# Side-chain recognition in a minibinder for RadC

The target is the DNA repair protein RadC from Eubacteriales, possibly a single domain of it.

Target sequence: MRITKYRTELDTNRHNVLVKESAVNYACDSLNNPAAIATMFNSVFGLNRMAEEYVYMLSFSTAFKVLGAFEISHGSIRASLISPREIFIRLLLSGAASFVICHNHPSGICIPSGEDISMTKRLKKCADLMGVQFTDHIIMGDSYYSFQEHKLL

Starting binder: MIKSLLEAALSIFQNSENAKQVKKLLKRFMKVLDAMDDGNEEEVKKAIKKFKKRFKKFKKRKKQ

The two are predicted to dock like this:
Amino acid sequence: MRITKYRTELDTNRHNVLVKESAVNYACDSLNNPAAIATMFNSVFGLNRMAEEYVYMLSFSTAFKVLGAFEISHGSIRASLISPREIFIRLLLSGAASFVICHNHPSGICIPSGEDISMTKRLKKCADLMGVQFTDHIIMGDSYYSFQEHKLL
Amino acid sequence: MIKSLLEAALSIFQNSENAKQVKKLLKRFMKVLDAMDDGNEEEVKKAIKKFKKRFKKFKKRKKQ
């Protein structure tokens, strides 16, 4: 499958647009489970080897095709650092029906913090109001933790 | 048929025929997103209500 990473820019009319940053061919038939998604982020983006915390989003069509990958933030993650606005702008511009949030813990410990849980709950409320499915939040460390697998999404 | 706020916003972005009305709708949608960032649940609900009301008026004018 084709994994395309986008960034957002403002055009001359100050409208948000997606700009392709990179693209790779990734040898996988589907990203339909947490393990497959974690493996892709570690292989393509090296997320489990990052020295800082990064937050990525993966957006999907109604047919569960990957539409894009997005870096949402980097640096320490706090509930106030994850912006629903930035997430939903990118979902809108990519035409997404669903999305996954992925981030790493440089410590290697993939158990979610209280702040990770609070952010996930807040984002889930926003996604429900928008009518887009927030399918999983995946934390990368020495292994991975899936909120979906642990019934927290 | 529009099933979600995101689908409503997408239909607005894809329609450029009435630039002034489209711009007003997009501005109201962005206010929904700004309210979400502020974390004020009541302001989010108010902003969504205003967007939906204006979007319904926009849809009616398009059919005429």

All structures and substitution effects described here are computed predictions, not measurements.

## Trial 1: L10Y

The starting binder is the initial reference. Its L10, in helix 1, grazes target L92 and G95. L10Y is predicted to bind on a par with the reference and is not kept. Tyrosine packs against target L93, S94 and G95, but binder L33 loses target M130 and binder M36 loses target L129, so gains and losses may cancel.

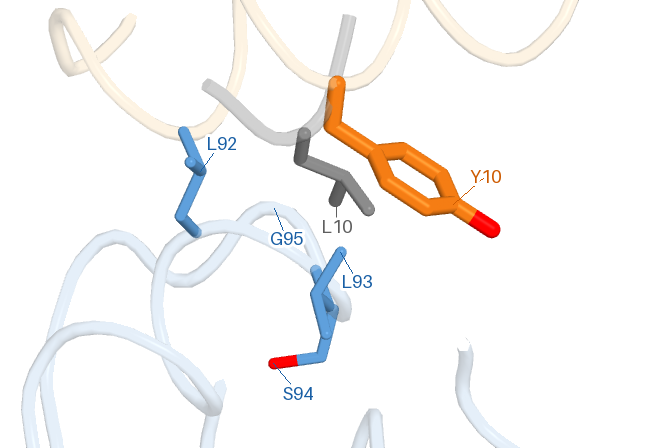
L10Y beside target L92, L93, S94 and G95, with the old side chain gray, the new one orange and target residues blue. Only one of the repeated predictions is pictured each time, with dashes for its possible hydrogen bonds; the description keeps to bonds found in a majority of the models.

## Trial 2: L33F

Binder L33, in helix 2, lies against target R85, F88, I89 and M130. With L33F, the predicted hold on the target is looser, and leucine stays. No reliable binding pose emerges. A rigid aromatic ring may fit poorly among these closely surrounding side chains.

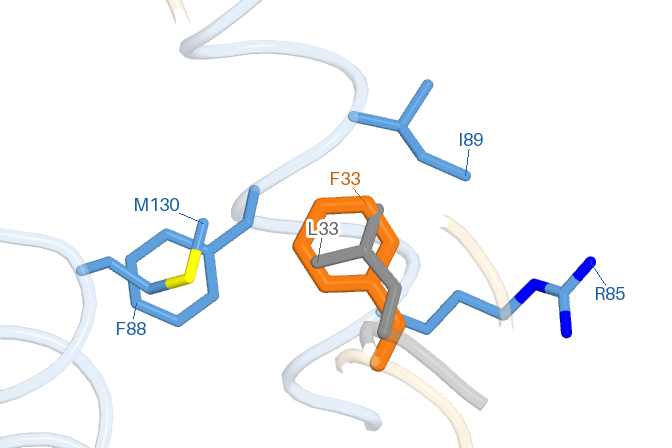
L33F with target R85, F88, I89 and M130.

## Trial 3: E7I/K45R

Neither binder E7 in helix 1 nor K45 in helix 3 touches the target consistently. For E7I/K45R, predicted binding improves, and the variant becomes the reference. I7 makes no stable contact, and R45 only brushes target L129. Binder F13 gains target L93, while binder E41 loses its salt bridge to target K125. These contacts do not clearly explain the gain or assign it to either substitution.

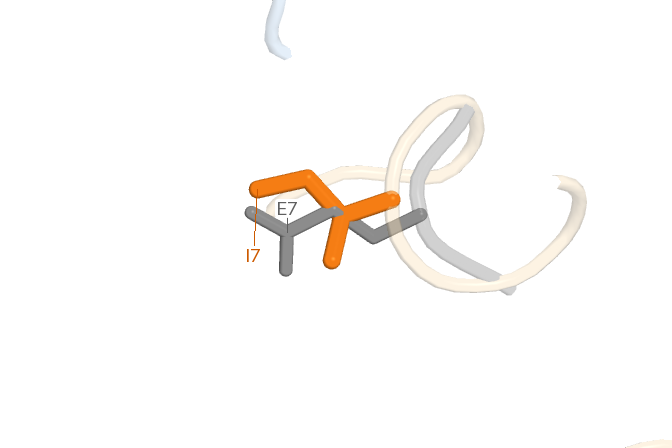
E7I, with no target residue near enough to draw.

## Trial 4: F29M

Binder F29, in helix 2, rests on target M130. With F29M, the binder is expected to bind far less avidly, and the substitution is dropped. The complex cannot be modelled with confidence. Flexible, unbranched methionine may support the local packing poorly despite being hydrophobic.

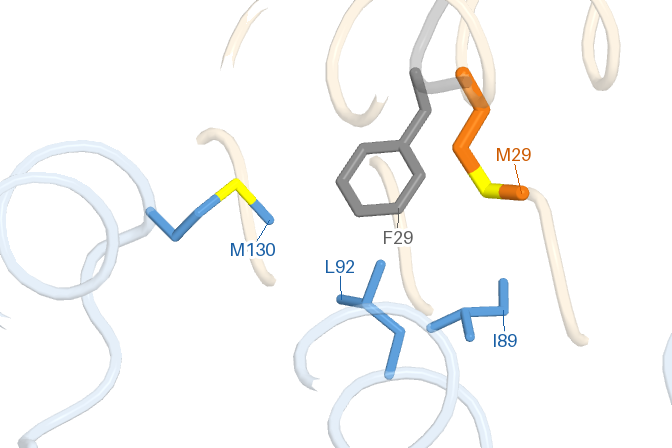
F29M with target I89, L92 and M130.

## Trial 5: L33Y/V44I

Binder L33 sits against target R85, F88, I89 and M130, while V44 in helix 3 skims target L129. After L33Y/V44I, modelled binding falls sharply, so the reference stands. The pose is uncertain. Together with L33F, this suggests that position 33 accommodates rings badly, although V44I may contribute.

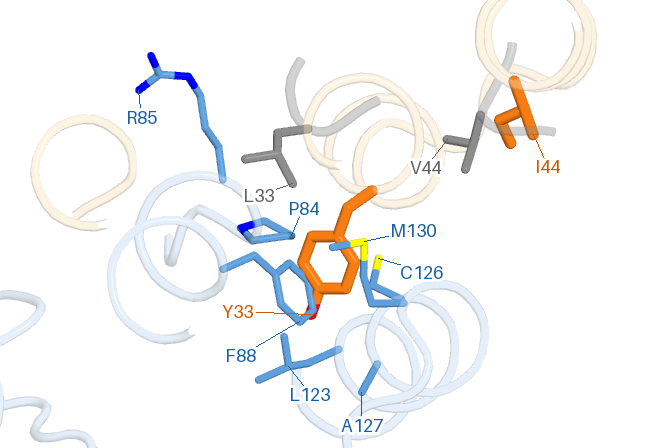
L33Y/V44I overlaid on the reference complex, near target R85, F88, C126 and M130.

## Trial 6: L6I/M30Y

Binder L6, in helix 1, contacts target L91, L92, M130 and V132 and shares a backbone hydrogen bond with M130. Binder M30, in helix 2, meets target I89. L6I/M30Y is predicted to be a poorer binder and is set aside. No dependable pose is found. Branching nearer the backbone at position 6, or extra bulk at 30, could disturb the fit.

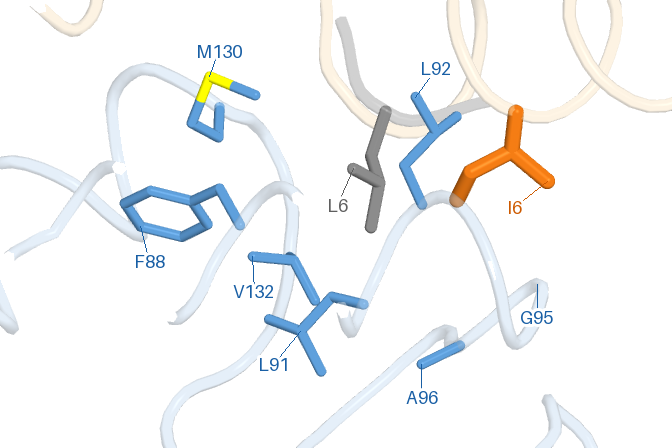
L6I overlaid on the reference complex, near target L91, L92, M130 and V132.

## Trial 7: F29S/D37E

Binder F29 contacts target M130. Binder D37, in helix 2, hydrogen-bonds to target S83 and the backbone of R85, and through its own backbone to target R122. F29S/D37E greatly loosens the predicted hold and is discarded. The binder's placement is unresolved. Serine removes hydrophobic bulk, and glutamate's extra carbon may misplace the carboxylate; either could be responsible.

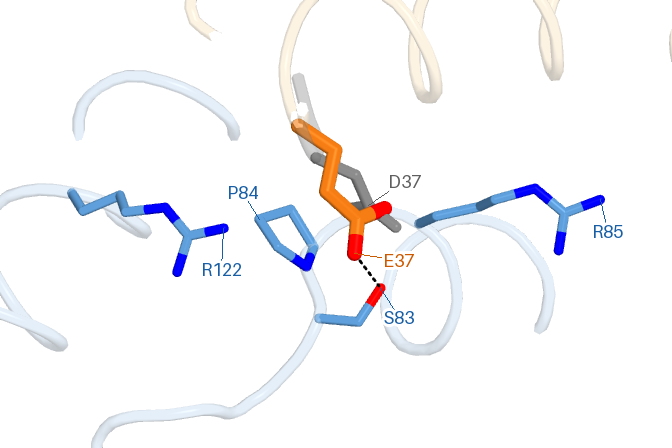
D37E with target S83, P84, R85 and R122.

## Trial 8: K3R/F29L/M36L

Binder K3, in helix 1, grazes target G131, and binder F29 rests on target M130. Binder M36, in helix 2, contacts target P84, F88, C126, L129 and M130, with a backbone hydrogen bond to R122. For K3R/F29L/M36L, computed binding improves, giving a new reference.

The pose shifts. R3 lies along target A96, A97, G131 and V132, hydrogen-bonding to the backbones of A96 and M130. L29 has no lasting target contact, and L36 retains target P84, F88, C126 and M130. Binder I2 gains target M130 as binder L5 loses it, and binder I7 reaches target L92 and G95. Arginine's reach and hydrogen-bond donors plausibly suit this exposed backbone, but no substitution is tested alone.

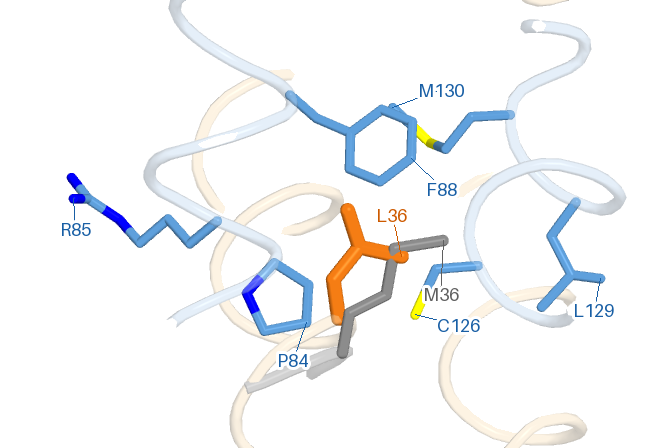
M36L with target P84, F88, C126, L129 and M130.

## Trial 9: R3S/L10I/I48W

Binder R3 bonds to the target backbone at A96 and M130. Binder L10 packs against target L92 and L93, and binder I48, in helix 3, against target L129. R3S/L10I/I48W is expected to bind much less avidly and is not retained. No credible pose results. Serine lacks arginine's reach, but the reshaped hydrophobic side chains could matter as much.

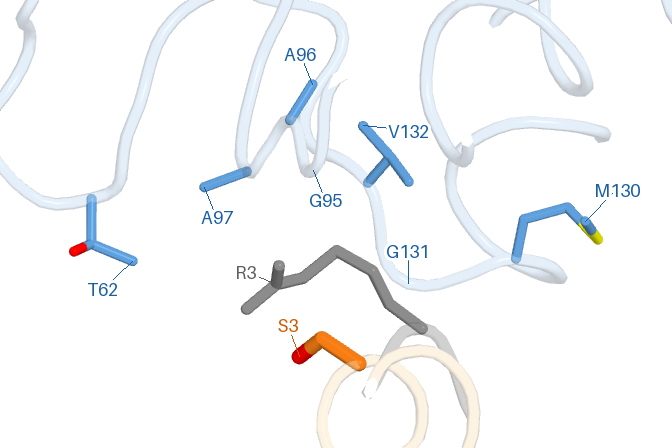
R3S overlaid on the reference complex, near target A96, A97, G131 and V132.

## Trial 10: N18H/R45Q

Binder N18 lies in a loop without steady target contact, while binder R45 leans on target L129. After N18H/R45Q, modelled binding declines, and the reference is unchanged. H18 also lacks a stable contact, and Q45 still meets target L129, so the contacts leave the decline unexplained.

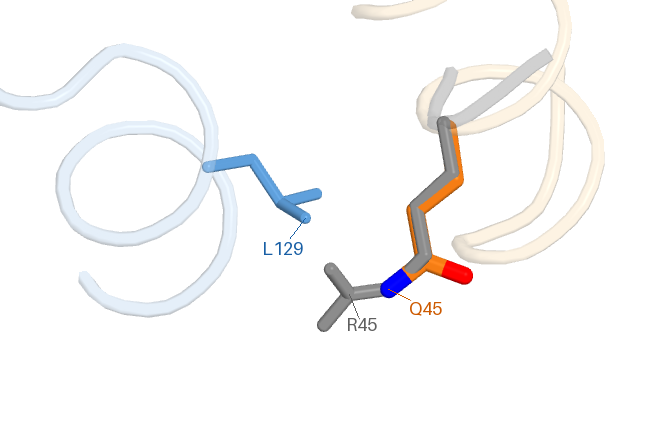
R45Q beside target L129.

## Trial 11: N18Q

Here the binder's loop residue N18, with no regular target partner, changes alone. N18Q is predicted to be a far poorer binder, and asparagine stays. Q18 makes no steady contact either, but helix 1 loses several: binder R3 with target G131, L6 with target M130, and I7 with target L92. New contacts appear, including binder L29 and L33 with target L92. Asparagine often favors turns, so it may set a loop geometry that neither glutamine nor histidine preserves.

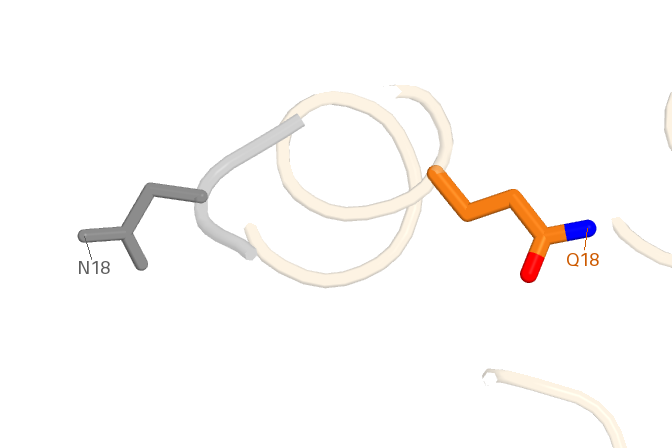
N18Q, with no target residue within drawing range.

## Trial 12: L26Y

Binder L26, in helix 2, just reaches target H15. L26Y tightens the predicted hold and becomes the reference. Tyrosine packs against H15 and hydrogen-bonds to target N16, including its backbone. Binder F13 loses target H15, and binder I48 loses its packing on target L129. A ring tipped with a hydroxyl probably suits this polar strand, offering both surface contact and hydrogen bonding.

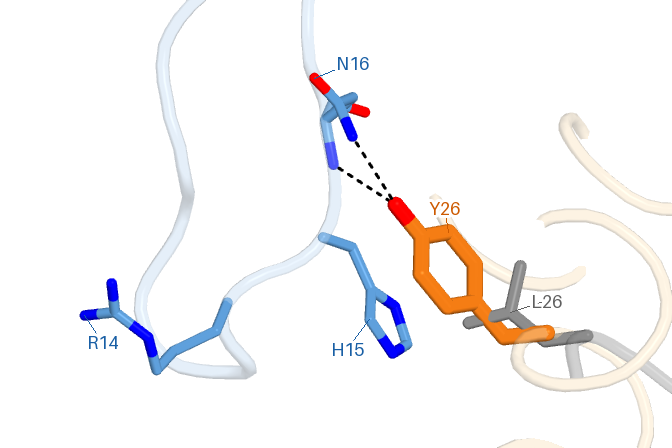
L26Y with target R14, H15 and N16.

## Trial 13: I48L

Binder I48 now only brushes target L129. For I48L, predicted binding deteriorates, so isoleucine remains. Leucine touches target L129 and M130 lightly, which does not account for the loss. Isoleucine's shape may matter for packing within the binder.

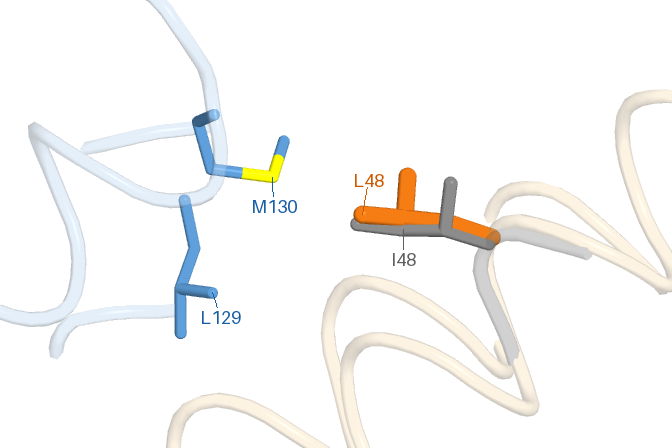
I48L with target L129 and M130.

## Trial 14: Q14L/L36F

Binder Q14, in helix 1, has no consistent target contact, while binder L36 lies against target F88, C126 and M130. Q14L/L36F is expected to bind more avidly and is carried forward. L14 grazes target V17. F36 keeps leucine's partners and adds target L129, although binder V32 loses target M130. The ring may fill this hydrophobic patch more fully, but its effect cannot be separated from that of Q14L.

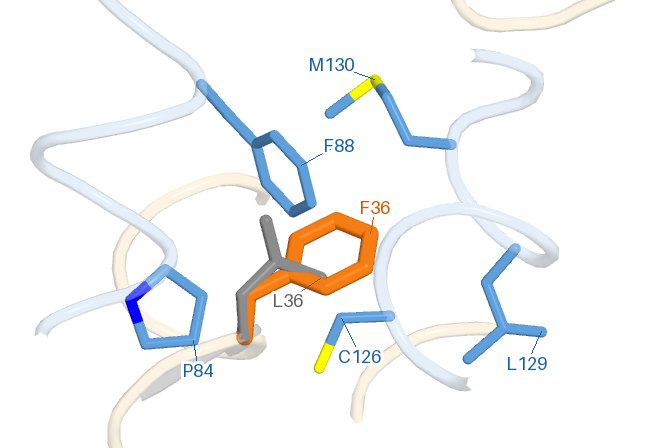
L36F with target P84, F88, C126, L129 and M130.

## Trial 15: L6F/Y26R/M30V

Binder L6 contacts target L92 and M130, binder Y26 engages target H15 and N16, and binder M30 skims N16. After L6F/Y26R/M30V, modelled binding drops steeply, and the variant is abandoned. No trustworthy pose remains. Losing the tyrosine, crowding position 6 or placing helix-disfavoring valine at 30 could each contribute.

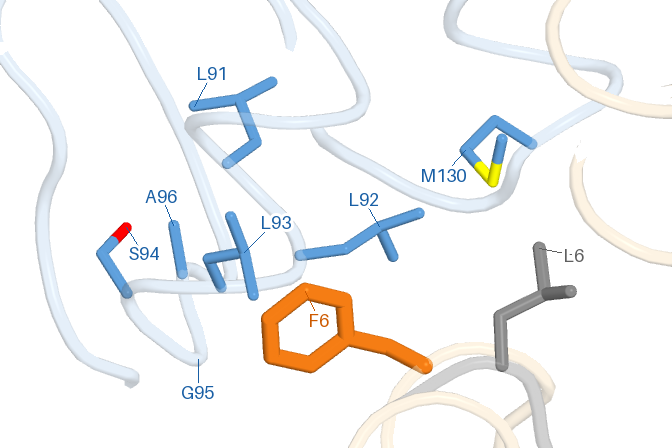
L6F overlaid on the reference complex, near target L91, L92, G95 and M130.

## Trial 16: I48W

Binder I48, in slight contact with target L129, receives tryptophan as a single substitution. I48W is predicted to be a much poorer binder and is not adopted. W48 finds no steady target contact. As with I48L, an indirect effect on helix packing is plausible. This substitution alone could also account for the loss in trial 9.

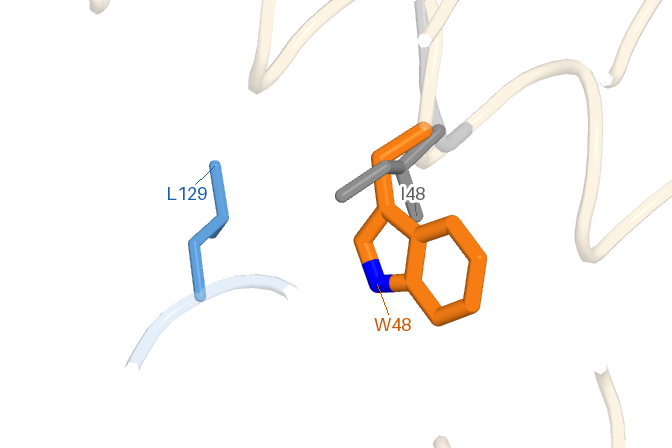
I48W near target L129.

## Trial 17: M1H/M30N

Binder M1, at the amino terminus, rests on target G131, and binder M30 grazes target N16. M1H/M30N leaves the predicted hold neither tighter nor looser, and the reference stays. H1 has no stable contact, whereas N30 hydrogen-bonds to target R85. The changes may offset each other, or both may matter little.

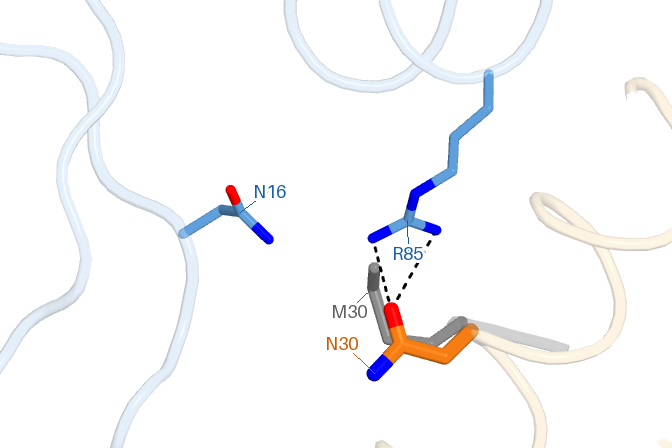
M30N with target N16 and R85.

## Trial 18: F13I

Binder F13, in helix 1, makes only glancing contact with target H15. For F13I, computed binding improves, and the substitution is kept. I13 packs against H15, and binder L33 gains target L92, while binder D37 loses its backbone hydrogen bond to target R122. The smaller side chain may let the helices settle closer against the target.

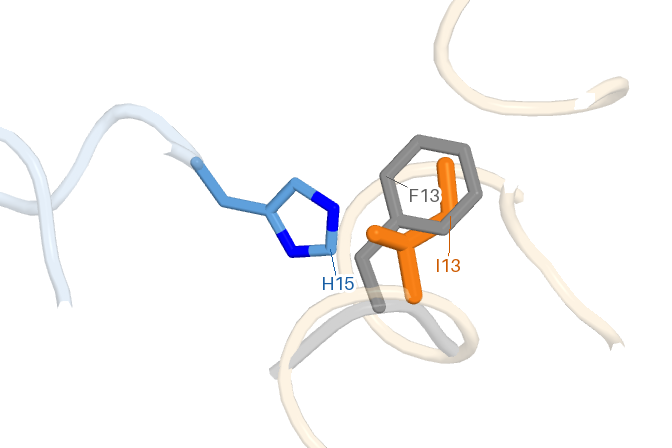
F13I beside target H15.

## What the predictions favor

The best design comes from trial 18 and carries K3R/E7I/F13I/Q14L/L26Y/F29L/M36F/K45R. It has a confidently modelled interface and is predicted to bind far better than the starting binder.

Final binder: MIRSLLIAALSIILNSENAKQVKKLYKRLMKVLDAFDDGNEEEVRKAIKKFKKRFKKFKKRKKQ

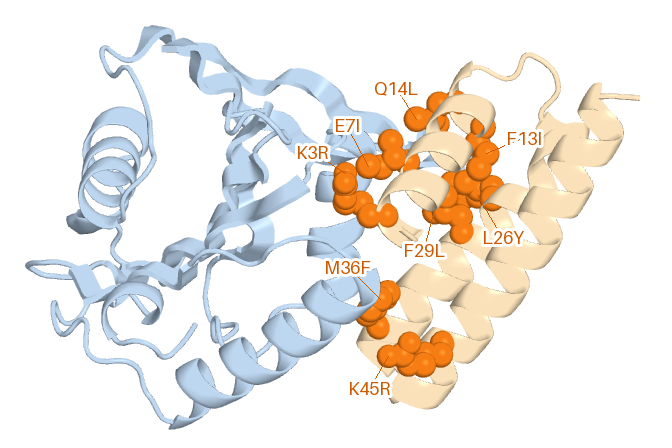
The final complex, with the target pale blue, the binder pale orange and side chains that differ from the start as orange spheres.

The predictions favor hydrophobic cover for target F88, I89, L92, L93, C126, L129 and M130. Binder I2, L6, I7, L10 and L33 supply aliphatic side chains, F36 supplies a ring, and V44 meets target L129.

Polar anchors border this surface. Binder R3 reaches the target backbone around A96 and G131, D34 forms a salt bridge with target R85, and D37 hydrogen-bonds to target S83 and the R85 backbone. At target H15 and N16, the predictions favor a hydrogen-bonding tyrosine at binder position 26 and isoleucine at 13. Each has support from a single substitution, whereas the case for R3 and F36 rests on combined changes.

The predictions argue against aromatic rings at binder position 33 and methionine at 29, and less directly against replacing L6 or lengthening D37. They also favor keeping binder N18 and I48, where even conservative substitutions weaken modelled binding although these residues have little or no contact with the target.